The target was a HigA2-like helix-turn-helix domain-containing protein from Glomeromycetes: MEKVIKRMTRPGYRRINQGLLPNATTEEKLKYQLCQNISRHTRENNLAEKELGKKLGIDQVKVEYILFAHINKLILGELVAYVDNLHIPLEIKISSQDGRPETTPHRTH

The starting binder was a nanobody of 120 residues: QVQLQESGGGLVQPGGSLRLSCAASGSGFSKMILGWYRQDPGKGRELVALISVRGLTLYAGSVKGRFTISRDNAKNTVYLEMSSLKPEDTAVYYCNAFLIIGPNGNVEFWGQGTQVTVSS

Here is the predicted structure of the unmutated complex.
């Protein structure tokens, strides 16, 4: 009874999608894009939120910030680490795909 | 504690090239995400490039195709190879390192900056 009421009055804010502001910086745009890539990966691989948190070594609060794009609560470096750990391909064509004679150091899909 | 020290800045003509270096002291370099930021006079600091622990790279759109970030874990050094330099690339360039230390814990380190000036 009381447990349900307390949960409903506190946890809902993190599950509201945040949009990208009109004057977003390059860093804010990249954070937003990385959140979208993680969310897409989660959906495409049918990962439960608990499974995502376990894979990344993060708590549910951070999972919600990522999945609902609370980029002001997130650091670019940590998002890059999460994408790296999930082996999500990034759209960075010059360093990984563009005319190189050798294979890139680490690329998994 | 990690300390970051940039070098390689200077004055170059448009179309020229420079290589920035950032040497890290301390432990844990191979577990860090490394980056370069720049700051125009009178503006905020902005991202230029990042390189992940596994070697994935990310670039600002304005430098894509002209700049290359790389890392050498044996030398504790991150590099920025800059080519086809434009006057708009004139800025102080800062090295950045990011380390995750726990589920909700991280630390970030900054260098002192190195000036790059592109002028005819």
């Amino acid at each position: 009874m009381e447990k349900v009421i307390k949960r409903m009055t506190r946890p809902g804010y993190r599950r509201i999608n945040q949009g990208l502001l009109p004057n977003a910086t390059t860093e804010e745009k990249l954070k937003y894009q990385l959140c979208q890539n993680i969310s897409r990966h989660t959906r495409e691989n049918n990962l439960a939120e608990k499974e995502l948190g376990k894979k990344l070594g993060i708590d549910q609060v951070k999972v919600e910030y990522i999945l609902f794009a609370h980029i002001n609560k997130l650091i670019l470096g940590e998002l890059v680490a999460y994408v790296d750990n999930l082996h999500i391909p990034l759209e960075i064509k010059i360093s990984s795909q563009d005319g190189r004679p050798e294979t890139t150091p680490h690329r998994t899909h | 504690q990690v300390q970051l020290q940039e070098s390689g800045g200077g004055l170059v003509q448009p179309g020229g090239s420079l290589r920035l270096s950032c040497a890290a002291s301390g432990s844990g370099f191979s577990k860090m995400i490394l980056g370069w930021y720049r700051q125009d006079p009178g503006k905020g600091r902005e991202l230029v490039a990042l390189i992940s622990v596994r070697g994935l790279t990310l670039y600002a759109g304005s430098v894509k195709g002209r700049f290359t970030i790389s890392r050498d874990n044996a030398k504790n050094t991150v590099y920025l190879e800059m080519s086809s330099l434009k006057p708009e690339d004139t800025a102080v360039y800062y090295c950045n390192a990011f380390l995750i230390i726990g589920p909700n814990g991280n630390v970030e380190f900054w260098g002192q900056g190195t000036q790059v000036t592109v002028s005819s």

The site lay mainly on target helices, which presented hydrophobic residues such as L30, L76, V80 and A81 alongside the acidic E78 and D84. Numbering runs sequentially along each chain, without an antibody scheme. All structures and binding effects described here came from computational prediction, not from measurement.

In the starting model, the binder's CDR2 placed L50 against target L76 and L58 against target L30, while binder S52 and R54 formed hydrogen bonds with target D84. In CDR1, I33 covered target V80 and A81, and in CDR3, F98 rested on target I75, G77 and E78. Each variant was made from and compared with the reference, the best design at that point.

The first variant changed binder L to E at position 56, in CDR2, and predicted affinity declined from the reference. Leucine had only grazed target D84. Glutamate lay against target P89 and L90 and formed a hydrogen bond with the L90 backbone, in a shifted pose. These added contacts did not explain the loss, though partly burying a carboxylate near the acidic D84 may have cost more than they returned.

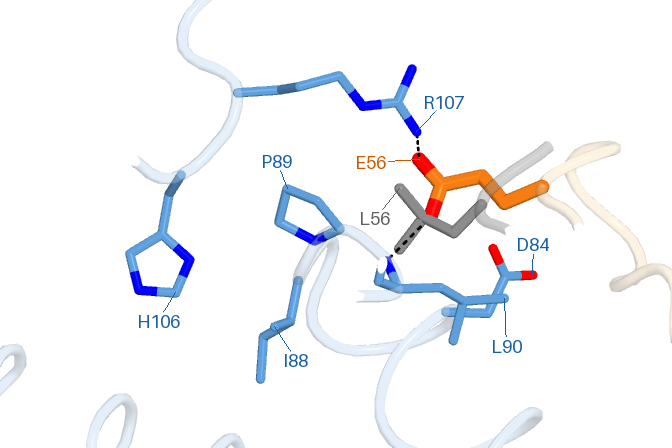
L to E at binder position 56 is shown near target D84, P89 and L90, with the old side chain gray, the new one orange and target residues blue. Only one of the repeated predictions is pictured each time, with dashes for its possible hydrogen bonds; the description keeps to bonds found in a majority of the models.

When the binder acquired S to L at position 52, in CDR2, the complex was predicted to be far less stable. Serine had formed a hydrogen bond with target D84, whereas the variant could not be placed reliably on the target. Leucine has no hydroxyl to make that bond, and its bulk may also have crowded the site.

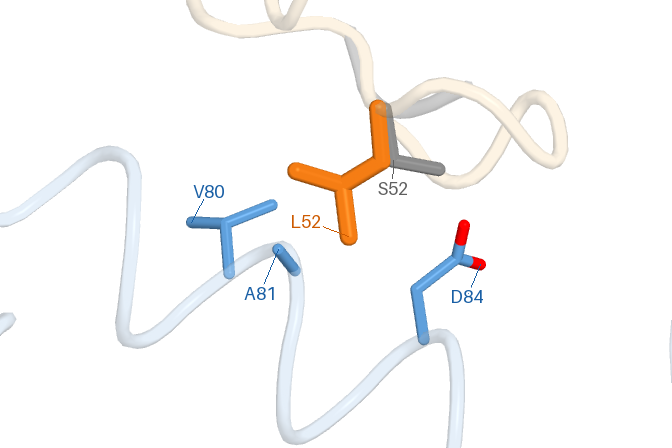
S to L at position 52 is overlaid on the reference pose beside target V80, A81 and D84.

With R to Y at binder position 54, in CDR2, affinity was expected to stay about the same. Tyrosine kept the packing against target D84 and the backbone hydrogen bond to it, but lost arginine's contacts with target H87 and H106. The pose shifted, and binder L56 met target L90. The histidine contacts were apparently dispensable or compensated, and the reference kept arginine.

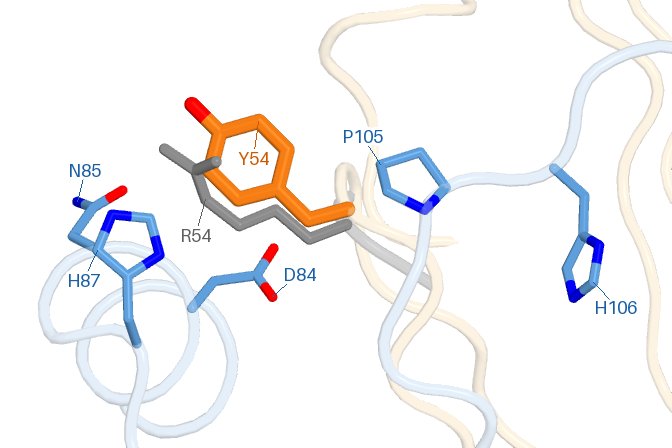
R to Y at position 54 is shown with target D84, H87 and H106.

Mutating binder F to L at position 98, in CDR3, seemed to leave predicted affinity intact. The ring had spanned target I75, G77 and E78, while leucine reached only G77. Elsewhere, binder I33 lost target V80, but binder L56 gained target L90 and binder R54 bonded to the backbone of target D84. Gains may have balanced losses, and the mutation was not retained.

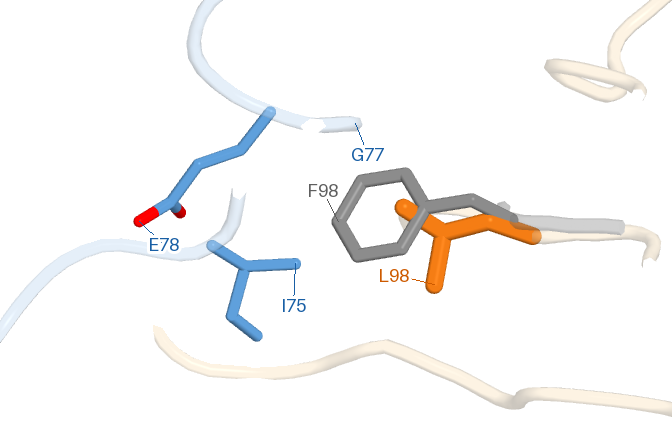
F to L at position 98 is shown with target I75, G77 and E78.

For S to G at binder position 52, the prediction was a steep decline from the reference. Glycine only brushed target V80 and D84, and the serine hydrogen bond was gone. New contacts from binder L56 to target L90 and binder I100 to target Y82 did not make up for it. Since both a larger and a smaller residue fared badly, the missing hydroxyl was the likeliest common cause.

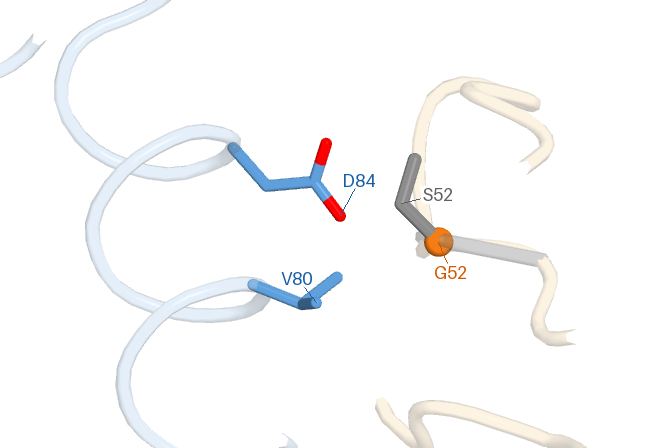
S to G at position 52 appears near target V80 and D84, with the earlier binder overlaid on the new pose.

Given Y to L at binder position 59, in CDR2, the modelled complex was about as stable as before. Neither side chain held a steady contact with the target, which probably accounted for the tolerance. Binder L56 again reached target L90 without evident benefit, and the reference stood.

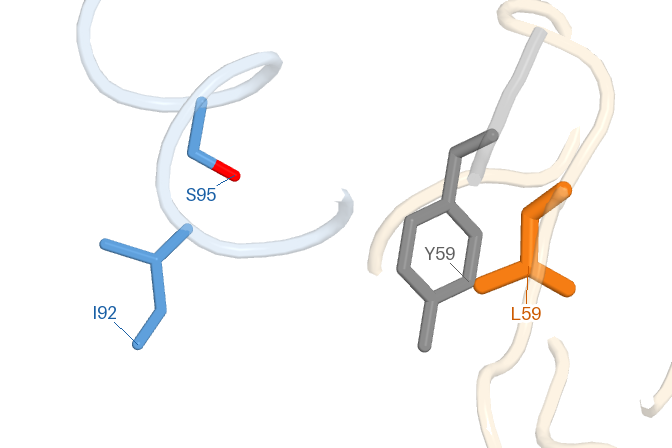
Y to L at position 59 is shown with target I92 and S95.

After R to F at binder position 54, computed affinity stayed roughly level. In a shifted pose, phenylalanine lay against target D84 and H87, the bond to target H106 was lost, and binder L56 touched target L90. As with tyrosine, the hydrogen bond to D84 survived because it came from the binder's backbone, which may explain why either ring was tolerated. Arginine remained in the reference.

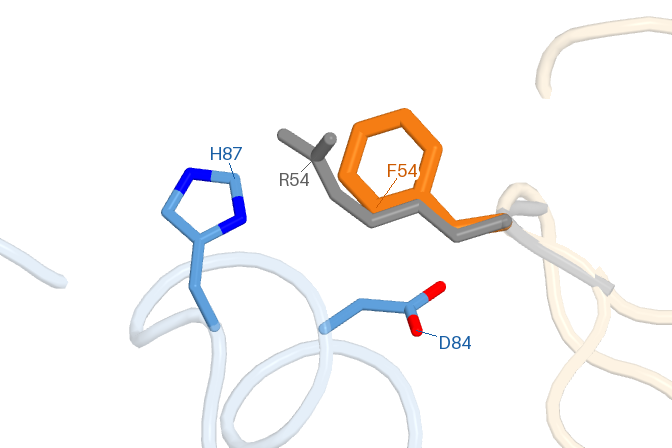
R to F at position 54 appears beside target D84 and H87, with the earlier binder overlaid on the new pose.

The binder mutation L to S at position 50, in CDR2, appeared to diminish predicted affinity. Leucine had rested on target L76, but serine made no lasting contact and the pose moved. A short polar side chain was presumably unable to cover this hydrophobic part of the helix.

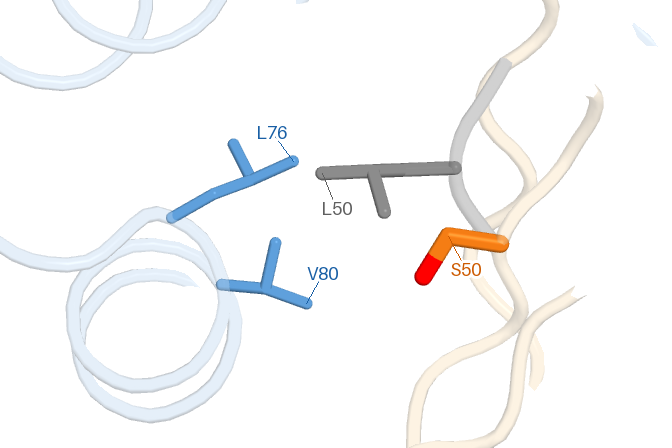
L to S at position 50 is shown with target L76 and V80.

For R to K at binder position 54, the prediction was an improvement over the reference. Lysine gave up target H87 and H106, kept the packing and backbone hydrogen bond to target D84, and added a bond to that residue's own backbone. The pose shifted, bringing binder L47 and A60 onto target T26 and binder L56 onto target L90.

Unlike the two rings, lysine preserved a positive charge near the aspartate, and its smaller head group may have fitted better than arginine's. With several contacts changing together, however, no single one could be credited. This variant became the reference.

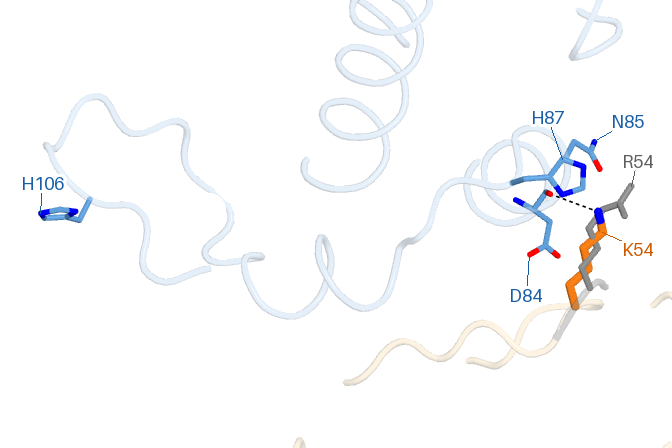
R to K at position 54 is shown with target D84, N85, H87 and H106.

When this binder acquired L to P at position 50, the complex was predicted to be much less stable. In the reference, leucine now covered target L76 and V80, whereas proline scarcely reached L76. The binder shifted, its L47 moving from target T26 to E27. As with serine, hydrophobic coverage was lost, and proline, which lacks a backbone amide hydrogen, may also have disturbed the binder's strand.

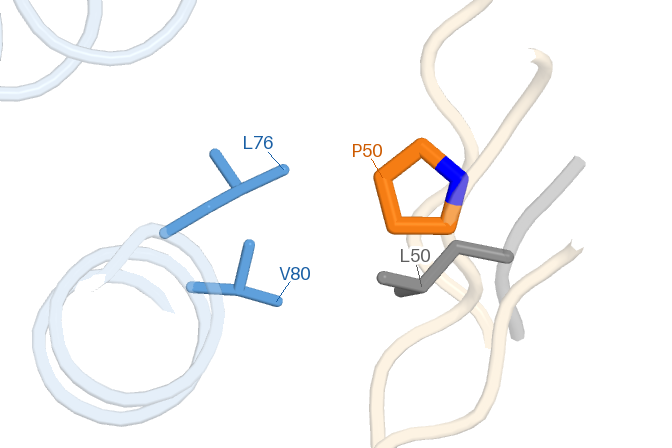
L to P at position 50 is shown with target L76 and V80.

With L to F at binder position 58, in CDR2, affinity was expected to increase. Leucine had touched only target L30, but phenylalanine reached target L30, L34, V80 and L90. The larger nonpolar ring apparently filled a hydrophobic pocket that leucine had left partly empty, joining residues far apart in the target sequence. This variant, carrying both K54 and F58, became the reference.

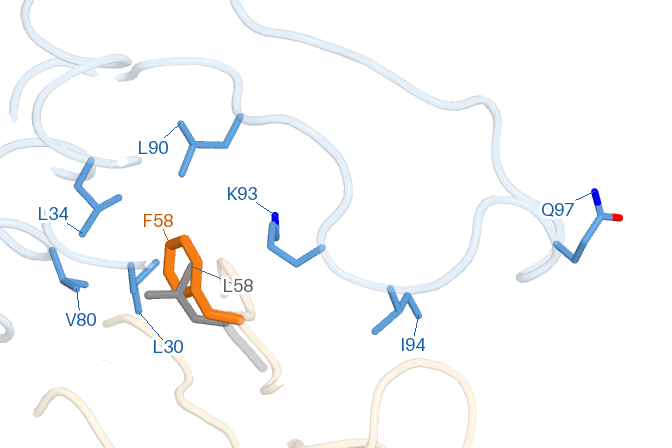
L to F at position 58 is shown among target L30, L34, V80 and L90.

Changing binder F to V at position 58 seemed to diminish predicted affinity sharply. Valine kept target L30 but lost L34, V80 and L90, and in the altered pose binder L47 traded target T26 for L76. Hydrophobic character alone was evidently insufficient, as the short, branched side chain lacked the ring's reach.

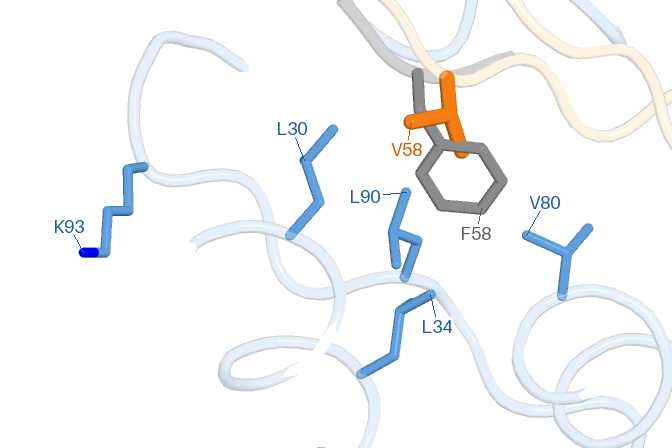
F to V at position 58 is shown among target L30, L34, V80 and L90.

For F to Y at binder position 58, computed affinity fell far below the reference. No dependable pose emerged, so there were no contacts to compare with those of phenylalanine. Tyrosine differs only by a hydroxyl, which may have found neither room nor a hydrogen-bond partner among the target's leucines and valine.

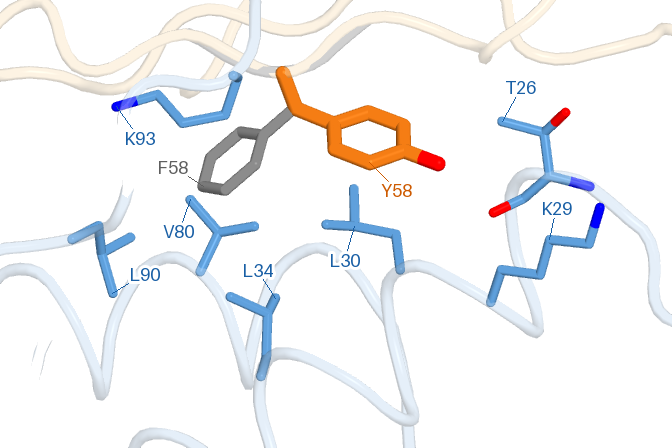
F to Y at position 58 is overlaid on the reference pose among target L30, L34, V80 and L90.

Once the binder carried G to N at position 105, in CDR3, the modelled complex remained about as stable as before. Neither residue engaged the target steadily. Neighbouring binder N104 gained a hydrogen bond to target K62, but this apparently added little, and the mutation was not kept.

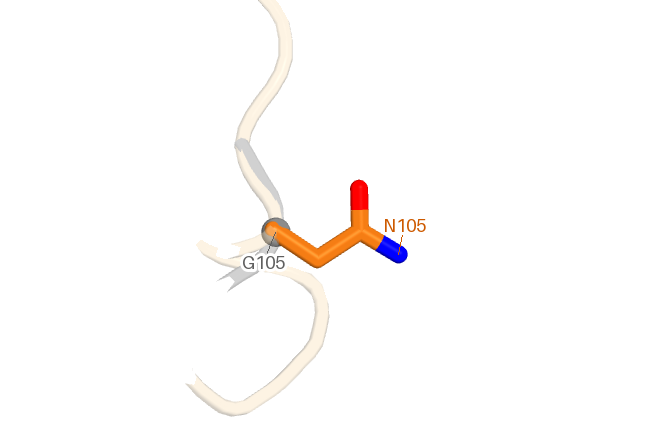
G to N at position 105 is shown with no target residue near enough to draw.

Following N to S at binder position 106, also in CDR3, affinity was predicted to stay about level. Asparagine had formed a hydrogen bond with target E78, while the shorter serine only skimmed target I75 and E78 in a shifted pose. That bond seemed to contribute little, perhaps because water could replace it. The reference was unchanged.

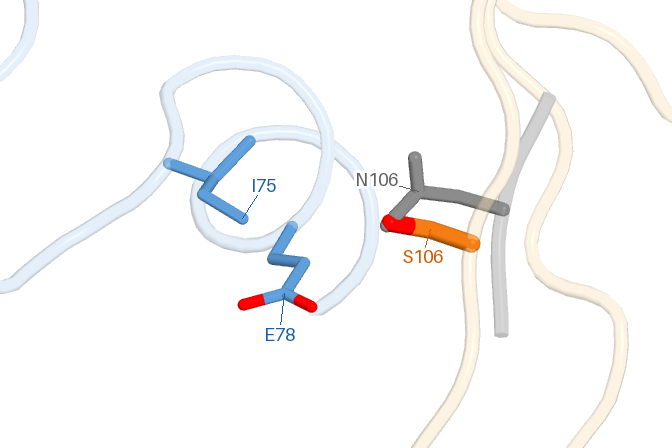
N to S at position 106 is shown with target I75 and E78.

The binder mutation Y to F at position 59 appeared to leave computed affinity intact. Tyrosine had made only glancing contact with target K93 and I94, and phenylalanine made none that persisted. Like the earlier leucine, this suggested a position with little role in binding, and tyrosine stayed.

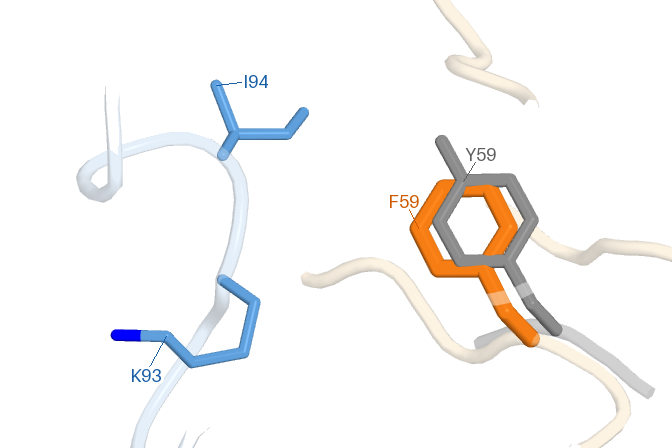
Y to F at position 59 is shown with target K93 and I94.

For V to E at binder position 53, in CDR2, the prediction was a decline from the reference. The backbone hydrogen bond to target D84 persisted, but glutamate brought its own negative charge close to that aspartate. Repulsion between the two carboxylates was the likely penalty.

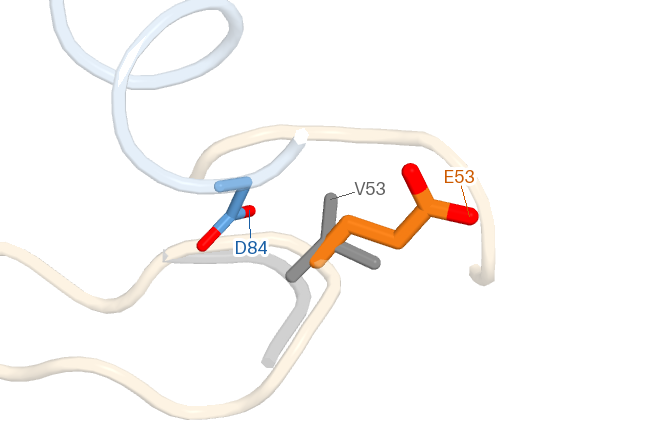
V to E at position 53 is shown with target D84.

The best design overall combined R to K at position 54 with L to F at position 58: QVQLQESGGGLVQPGGSLRLSCAASGSGFSKMILGWYRQDPGKGRELVALISVKGLTFYAGSVKGRFTISRDNAKNTVYLEMSSLKPEDTAVYYCNAFLIIGPNGNVEFWGQGTQVTVSS

Its interface was modelled with confidence, and its predicted binding was far better than that of the starting nanobody.

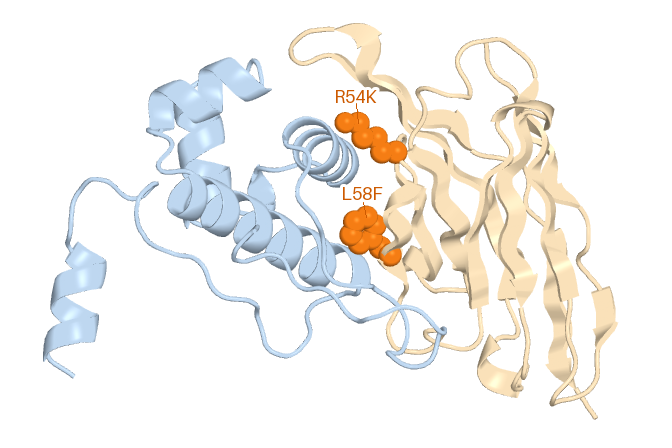
The final complex shows the target in pale blue and the binder in pale orange, with binder K54 and F58 as orange spheres.

Taken together, the predictions favored a binder whose CDR2 served two features of the target. One was the hydrophobic surface, which called for phenylalanine at binder position 58, against target L30, L34, V80 and L90, and leucine at binder position 50, against target L76 and V80. The other was target D84, held by the hydroxyl of binder S52 and the backbone at binder positions 53 and 54, with lysine the best residue tried at 54. Binder I33 and F98 supplied further packing, although leucine was tolerated at 98, as were the changes tried at 59, 105 and 106.

The predictions disfavored smaller or hydroxyl-bearing side chains at binder position 58, serine or proline at 50, loss of the serine at 52, and acidic residues at 53 or 56, near target D84.